Minibinder design against a Rickettsia helicase-like domain

This site posed a mixed chemical problem: exposed strand backbone needed hydrogen-bond partners, while the hydrophobic side chains beside it needed covering amid charged neighbors. The target was the DNA2/NAM7 helicase-like C-terminal domain-containing protein from Rickettsia, possibly just one domain of it. All structures and changes in binding were computed, not measured.

Target sequence: MLKQIYIITMYKDYSESIRRKLNEIYDDSRYEKTIQVFGYKNIATIHAFQGTENDTVIILLGAQHPLDKGARNIMTQKPNVLNVGISRAKNNLYIIGSLEIWLKHKYMPEIYNMLGDKDYT

Starting binder: QKLAEEGLYVFSIFKDKNGKKITKLVGYMDEDLDVSDDEKFENSKKEFIKEFIKSIDKLDIKDKEFKKLLKDLAKDIVDDGFEDTRKKKLN

This is the structural model for those sequences.
Amino acid sequence: MLKQIYIITMYKDYSESIRRKLNEIYDDSRYEKTIQVFGYKNIATIHAFQGTENDTVIILLGAQHPLDKGARNIMTQKPNVLNVGISRAKNNLYIIGSLEIWLKHKYMPEIYNMLGDKDYT
Amino acid sequence: QKLAEEGLYVFSIFKDKNGKKITKLVGYMDEDLDVSDDEKFENSKKEFIKEFIKSIDKLDIKDKEFKKLLKDLAKDIVDDGFEDTRKKKLN
């Protein structure tokens, strides 16, 4: 079911972009209403999902341009922001982004180490 | 294993049968990818998408139409991430 997945972005404009792209892909399809509801209920920033959980969570970091440093600093000022997003996942978690630039920010190396054993095979 | 310095990554974090958290790298861009070569760039993106989709196929999602929707979203996310990386390198 679509309700089993959260797509969590660090920034509202990224949530809006993903929602728009999904709506474009499924425009004039039999899934148009289903995708609109999913975009409204299951795609948002971390704050919108505080206190909830889902089977599968996809976290989109964004802000990968060097000029986005200020935006990244805002989200990494406290250690708990990204951890709220991570803790929403019951079974599966995806983290997607430009890892090297985000890992230079405060708390991000610690969060990365807390994700469990790394398997790069 | 050290992470490559630039580019899009996709990590899958899941619990194994013993409850242990495992982080698996399911997508990465080669550090030496020539982003100015359209054929190599598109082929690298296709392989990245293929691996991400393999990971999605392993998810216990019963609704096959929703699984297809998630795969379509994954393709779009990878397209955006690859294009953002190309823009950074070509500046």

The 91-residue minibinder met the target with two strands, two helices and adjoining loops. Each round was compared with the parent, meaning the best design up to that point.

Round 1. Isoleucine in place of Tyr9, with glycine in place of Asp80, was predicted to be very harmful. In the parent, Tyr9 on the first strand paired with the backbone of target Gly97 and lay against target Leu99, while Asp80 on the second helix formed a salt bridge with target Lys21. The variant could not be placed reliably. Glycine may have destabilized the helix, but neither mutation was tested alone.

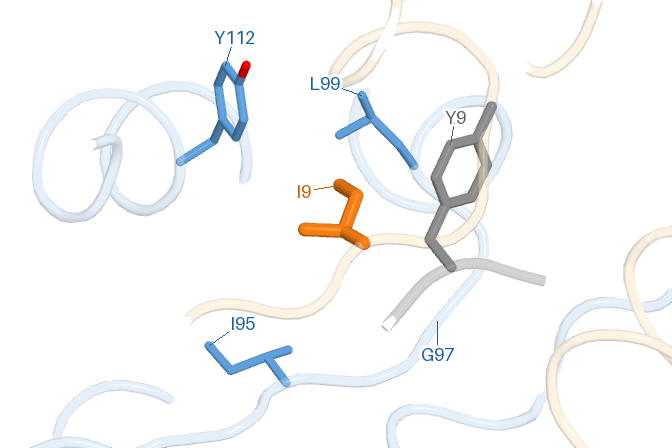
Isoleucine (orange) in place of binder Tyr9 (gray), with target Ile95, Gly97, Leu99 and Tyr112 in blue. Only one of the repeated predictions is pictured each time, with dashes for its possible hydrogen bonds; the text goes by what most predictions agree on, which may be fewer bonds.

Round 2. Asparagine in place of Leu8 and tyrosine in place of Asp76 were computed to be unfavorable. The binder's first-strand Leu8 had rested on target Gly97, and its second-helix Asp76 had made a salt bridge with target Lys21. Without a dependable model of the new complex, the cause remained open.

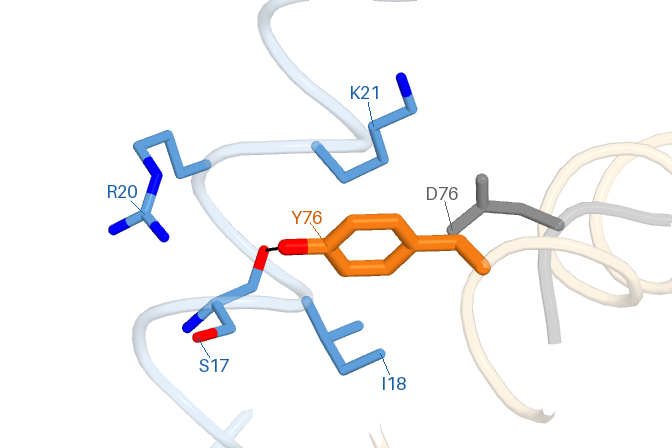
Tyrosine in place of binder Asp76, with target Ser17, Ile18, Arg20 and Lys21.

Round 3. Combining phenylalanine in place of Leu25 with tyrosine in place of Asp80 was computed to be strongly unfavorable. Binder Leu25, on the second strand, had paired with the backbone of target Asp119 and touched target Tyr120, while binder Asp80 had faced target Lys21. No trustworthy binding arrangement emerged. Either aromatic ring might have been too bulky for its position.

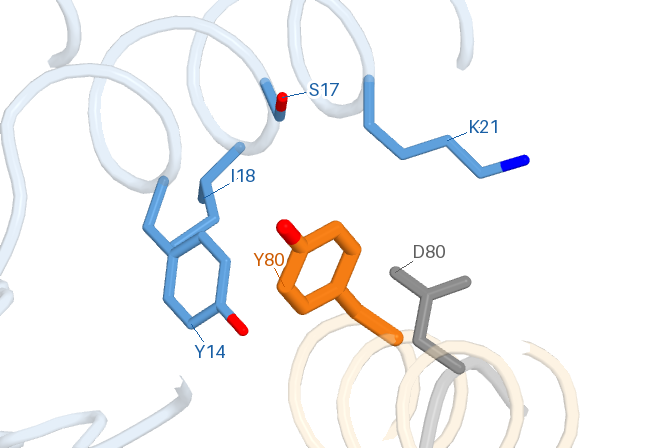
Tyrosine in place of binder Asp80, with target Tyr14, Ser17, Ile18 and Lys21.

Round 4. Threonine in place of Tyr9, with glycine in place of Ile13, was predicted to be severely harmful. Both original residues had paired the binder's first strand with the target, Tyr9 also covering target Leu99 and Ile13 covering target Leu93, Ile95 and Leu115. The variant's placement was uncertain. Glycine plausibly removed hydrophobic cover and loosened the strand, although threonine may have contributed.

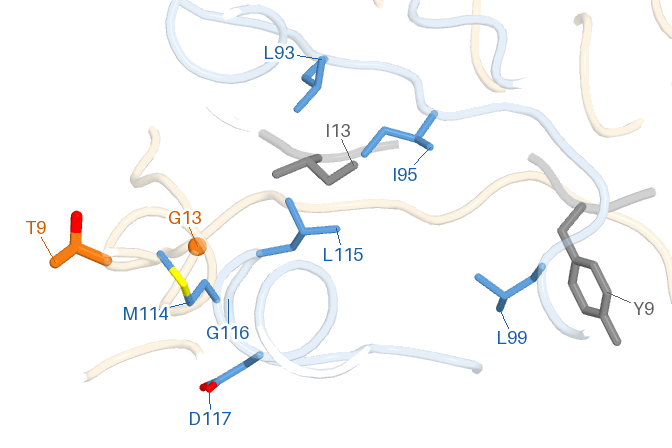
Glycine in place of binder Ile13 and threonine in place of Tyr9, overlaid on the parent's pose near target Leu93, Ile95, Leu99 and Leu115.

Round 5. Isoleucine in place of Asp76 and leucine in place of Gly81 were predicted to be helpful. Binder position 76 exchanged its salt bridge to target Lys21 for packing against target Lys21, Leu22 and Ile25. Binder Gly81 had only grazed target Gln64, whereas leucine reached target Ile96. Better hydrophobic coverage or a steadier second helix could explain the gain. Both mutations entered the new parent.

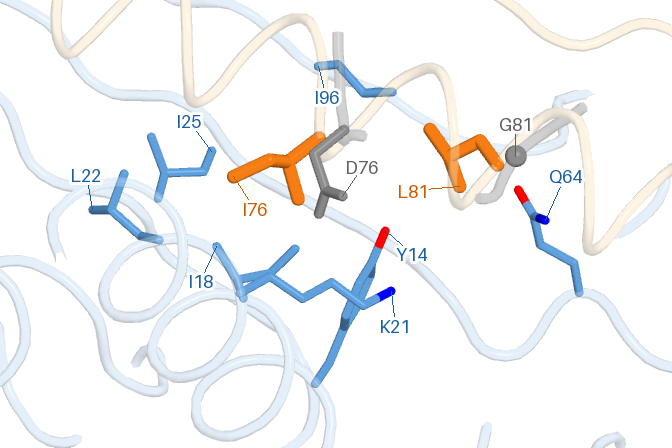
Isoleucine in place of binder Asp76 and leucine in place of Gly81, with target Lys21, Leu22, Ile25, Gln64 and Ile96.

Round 6. Aspartate in place of Glu6 was computed to be neutral. This binder loop residue had scarcely met target Glu100, and the shorter acid put a negative charge near it. The exchange offered no evident new attraction and was not kept.

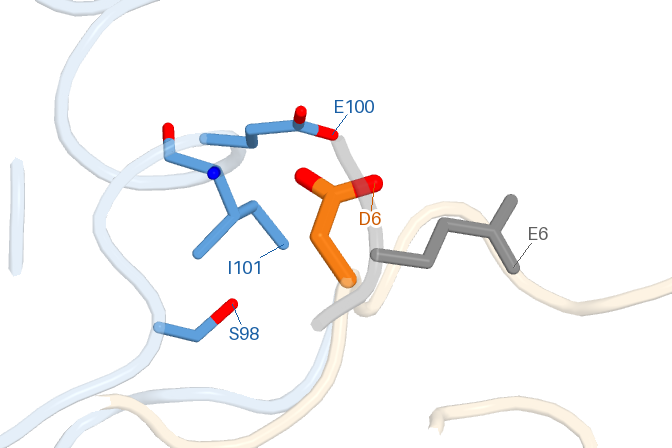
Aspartate in place of binder Glu6, with target Ser98, Glu100 and Ile101.

Round 7. Alanine in place of Leu8, with tyrosine in place of Lys21, was predicted to be harmless. Alanine gave up most of leucine's contact with target Gly97. On the binder's second strand, tyrosine leaned against target Leu115, where lysine had brushed target Gly116 and Asp117. The effects may have cancelled or both been small, and the parent stayed.

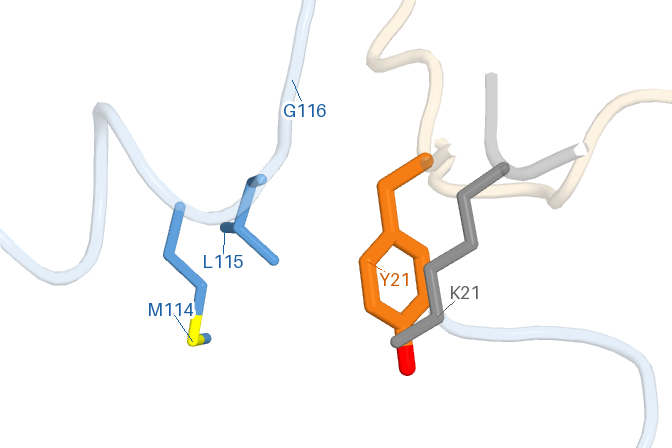
Tyrosine in place of binder Lys21, with target Met114, Leu115 and Gly116.

Round 8. With leucine in place of Glu65, predicted binding was essentially unchanged. The glutamate, on the binder's second helix, had touched and hydrogen-bonded to target Tyr31. Leucine lost the bond but kept the packing and added target Leu2. This apparently even trade was not carried forward.

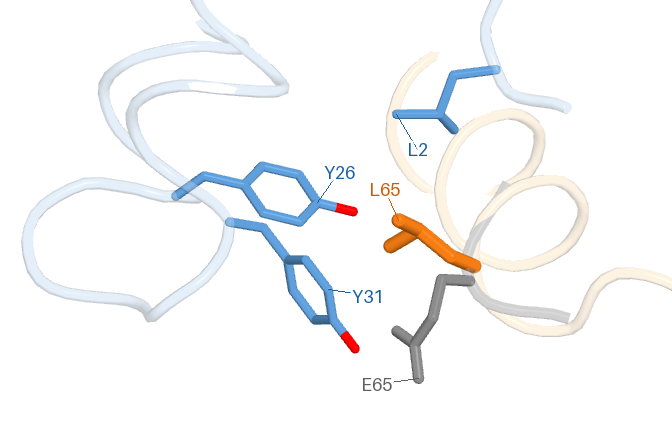
Leucine in place of binder Glu65, with target Leu2, Tyr26 and Tyr31.

Round 9. Lysine in place of Thr23 and arginine in place of Lys24 were computed to be neutral. The new lysine hydrogen-bonded to the target backbone at Tyr112 and Gly116 instead of Leu115, and arginine turned a faint contact with target Asp119 into a salt bridge. The second strand's backbone pairing with target Asp117 and Asp119 persisted and perhaps mattered more. Neither mutation was retained.

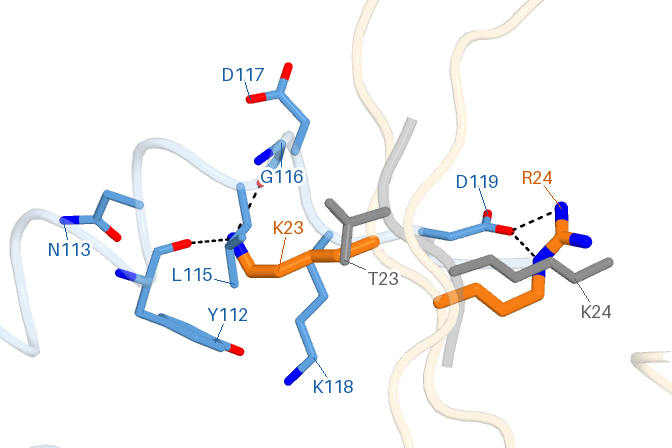
Lysine in place of binder Thr23 and arginine in place of Lys24, with target Tyr112, Leu115, Gly116 and Asp119.

Round 10. Aspartate in place of Phe66 was computed to be strongly favorable. The ring, early in the binder's second helix, had lain against target Leu2, Gln4 and Ile5. Aspartate instead made a salt bridge with target Lys3 and a hydrogen bond to the backbone of target Gln4. The target's amino-terminal loop, with its positive charge and available backbone amides, probably suited a small acid better than a bulky ring. This variant became the parent.

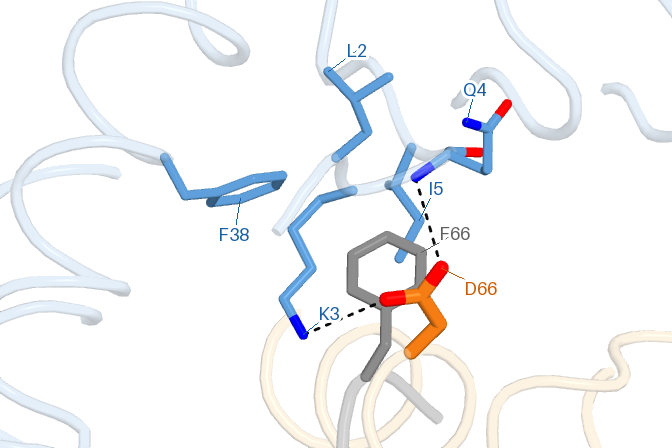
Aspartate in place of binder Phe66, with target Leu2, Lys3, Gln4 and Ile5.

Round 11. Glutamate in place of Leu59 was predicted to be harmful. Both side chains at this binder loop position lay against target Asn92 and Tyr94, so their partners alone did not explain the loss. Partly burying a charge without a counter-charge may have been costly, and binder Ser55 also lost its packing against target Tyr94. Leucine stayed.

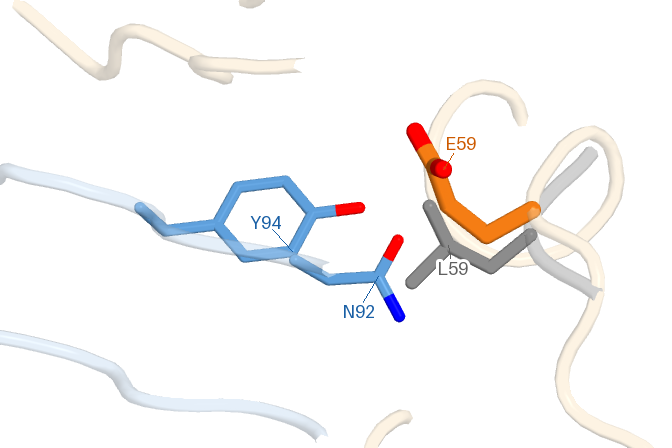
Glutamate in place of binder Leu59, with target Asn92 and Tyr94.

Round 12. Putting glutamate in place of Lys88 was predicted to be harmless. Near the end of the binder's second helix, the charge reversal removed a salt bridge with target Asp68 but preserved contact with target His65. That bridge seemingly contributed little, as is common for exposed ion pairs. The parent was unchanged.

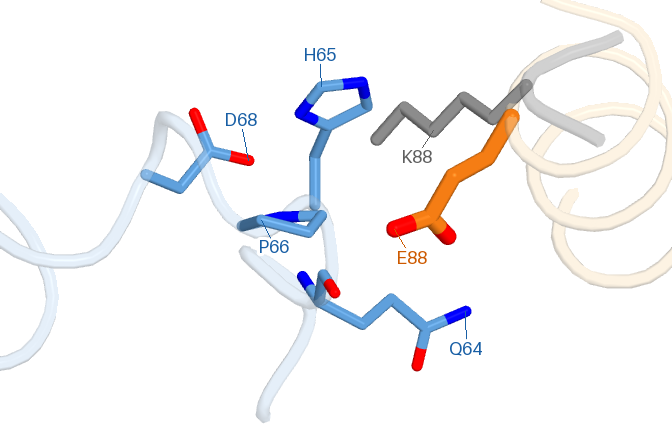
Glutamate in place of binder Lys88, with target Gln64, His65, Pro66 and Asp68.

Round 13. Methionine in place of Leu3 and valine in place of Ile13 were computed to make little difference. In the binder's opening loop, methionine gave up leucine's contacts with target Leu99 and Tyr120. Valine lost target Ile95 but kept the backbone pairing and the packing against target Leu93 and Leu115, suggesting that a smaller branched side chain sufficed. Neither was adopted.

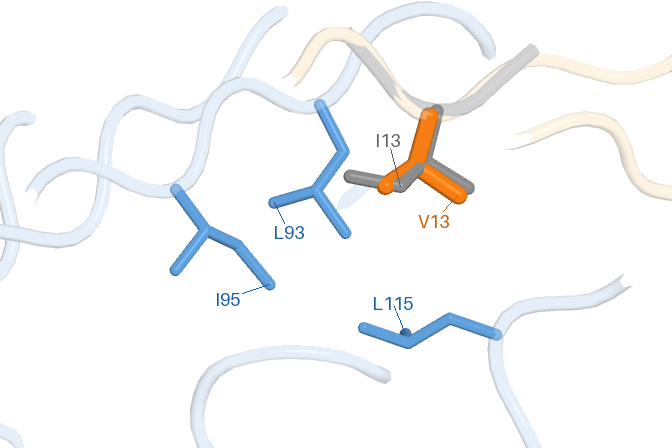
Valine in place of binder Ile13, with target Leu93, Ile95 and Leu115.

Round 14. Lysine in place of both Glu6 and Leu8 was computed to be unfavorable. Binder position 6 remained peripheral, forming no salt bridge with target Glu100, and position 8 still touched target Gln64 and Ser98. Those contacts left the decline unexplained, though binder Lys21 also lost a hydrogen bond to the backbone of target Met114. The pair was dropped.

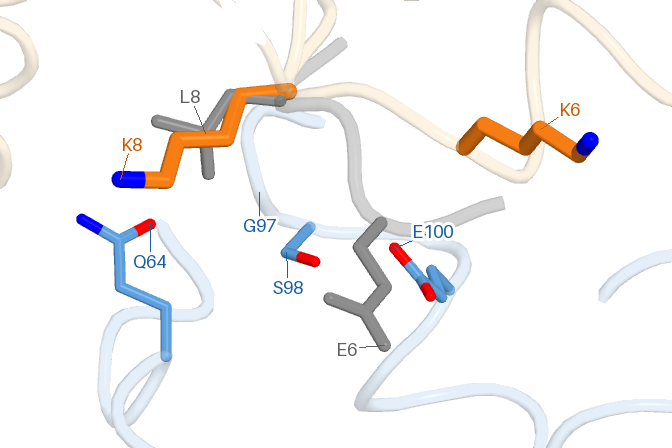
Lysine in place of binder Leu8 and Glu6, with target Gln64, Gly97, Ser98 and Glu100.

Round 15. Glutamine in place of Tyr9, with isoleucine in place of Asp80, was predicted to be helpful. Glutamine preserved the pairing with target Gly97 and replaced packing against target Leu99 with a hydrogen bond to its backbone. Isoleucine surrendered the salt bridge to target Lys21 and settled among target Tyr14, Ser17, Ile18 and Lys21. Covering this helical face with a branched hydrocarbon may have outweighed the lost ion pair, but the two effects could not be separated. Both mutations passed into the parent.

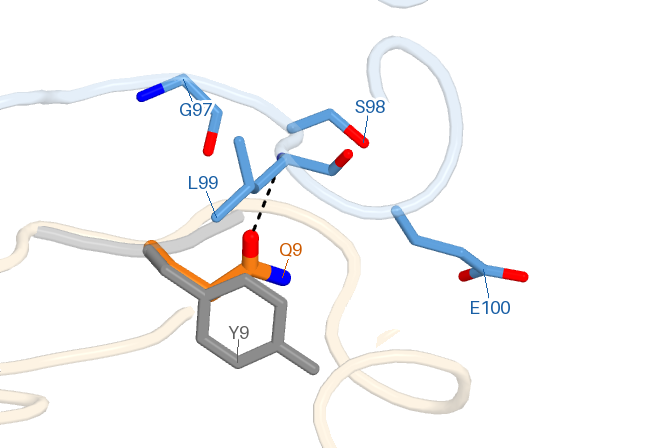
Glutamine in place of binder Tyr9, with target Gly97, Ser98, Leu99 and Glu100.

Round 16. Leucine in place of Thr23 was predicted to be harmless. It traded threonine's hydrogen bond to the backbone of target Leu115 for packing against target Leu115 and Tyr120. As in round 9, the strand pairing survived, consistent with a position that worked mainly through its backbone. Threonine was retained.

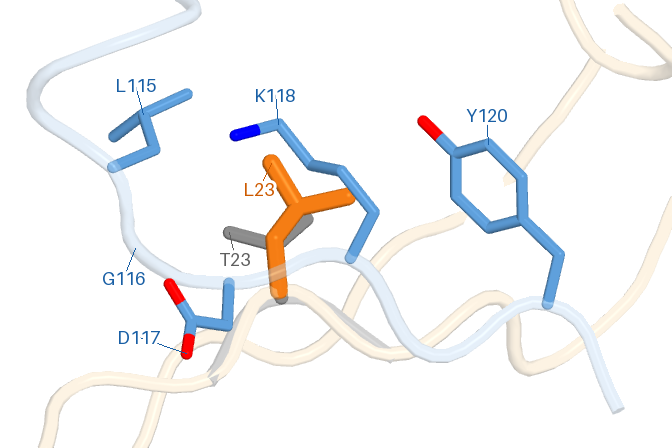
Leucine in place of binder Thr23, with target Leu115, Asp117, Lys118 and Tyr120.

Round 17. Histidine in place of Ile22 and glutamine in place of Ile76 were computed to be neutral. Binder position 22, on the second strand, hardly engaged the target in either form. Glutamine kept contact with target Lys21 and Ile25 but lost target Ile18 and Leu22. A new salt bridge from binder Asp79 to target Lys21 may have compensated. The parent stood.

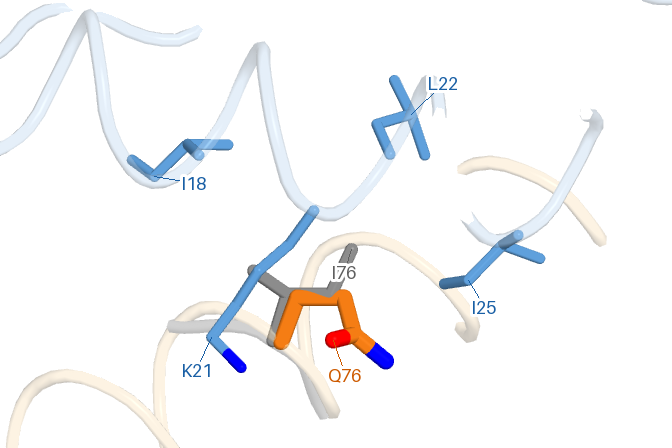
Glutamine in place of binder Ile76, with target Ile18, Lys21, Leu22 and Ile25.

Round 18. For glutamate in place of Asp84, the computed effect was negligible. The longer acid on the binder's second helix kept the hydrogen bond to target Tyr14 and added packing there. It also approached the like-charged target Asp68, which lost its salt bridge with binder Lys88, possibly offsetting any benefit. It was not kept.

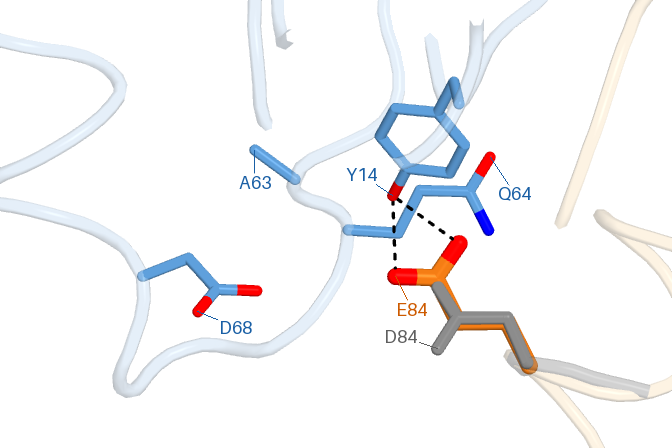
Glutamate in place of binder Asp84, with target Tyr14, Ala63, Gln64 and Asp68.

The best design overall came from round 15 and was predicted to bind far better than the start. It carried glutamine in place of Tyr9, aspartate in place of Phe66, isoleucine in place of both Asp76 and Asp80, and leucine in place of Gly81.

Final binder: QKLAEEGLQVFSIFKDKNGKKITKLVGYMDEDLDVSDDEKFENSKKEFIKEFIKSIDKLDIKDKEDKKLLKDLAKIIVDILFEDTRKKKLN

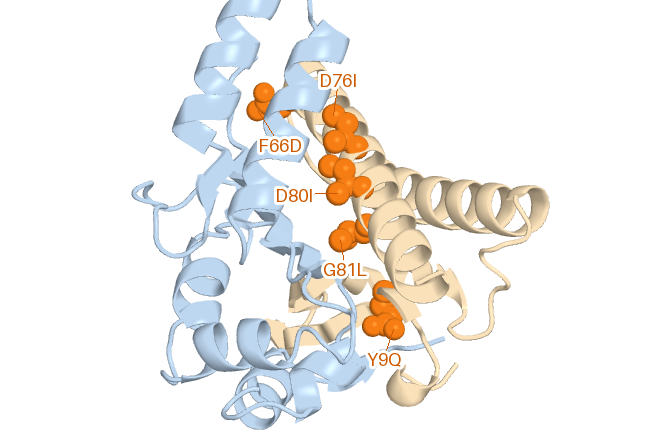
The whole final complex, with the target pale blue, the binder pale orange and side chains that differ from the start as orange spheres.

The predictions favored a binder that combined strand pairing with a hydrophobic helical face. In the confidently modelled final complex, binder residues 9, 11 and 13 paired with target Gly97, Ile95 and Leu93, and binder residues 21, 23 and 25 with target Asp117 and Asp119. Binder Leu69, Leu70, Leu73, Ile76, Ile77, Ile80 and Leu81 covered a surface including target Ile5, Ile7, Tyr14, Ile18, Leu22 and Ile96.

The clearest single preferences were for aspartate at binder position 66, which in the final model hydrogen-bonded to the backbone of target Leu2, Lys3 and Gln4, and for leucine over glutamate at position 59. On the evidence of paired mutations, the predictions also favored aliphatic side chains at binder positions 80 and 81, isoleucine or glutamine at 76, isoleucine or valine at 13, and glutamine at 9. Binder positions 23, 65, 84 and 88 tolerated the alternatives tried. Choices to avoid, though each was seen only within an unfavorable pair, included glycine at binder position 13 or 80, tyrosine at 76 or 80, isoleucine or threonine at 9, and asparagine or lysine at 8.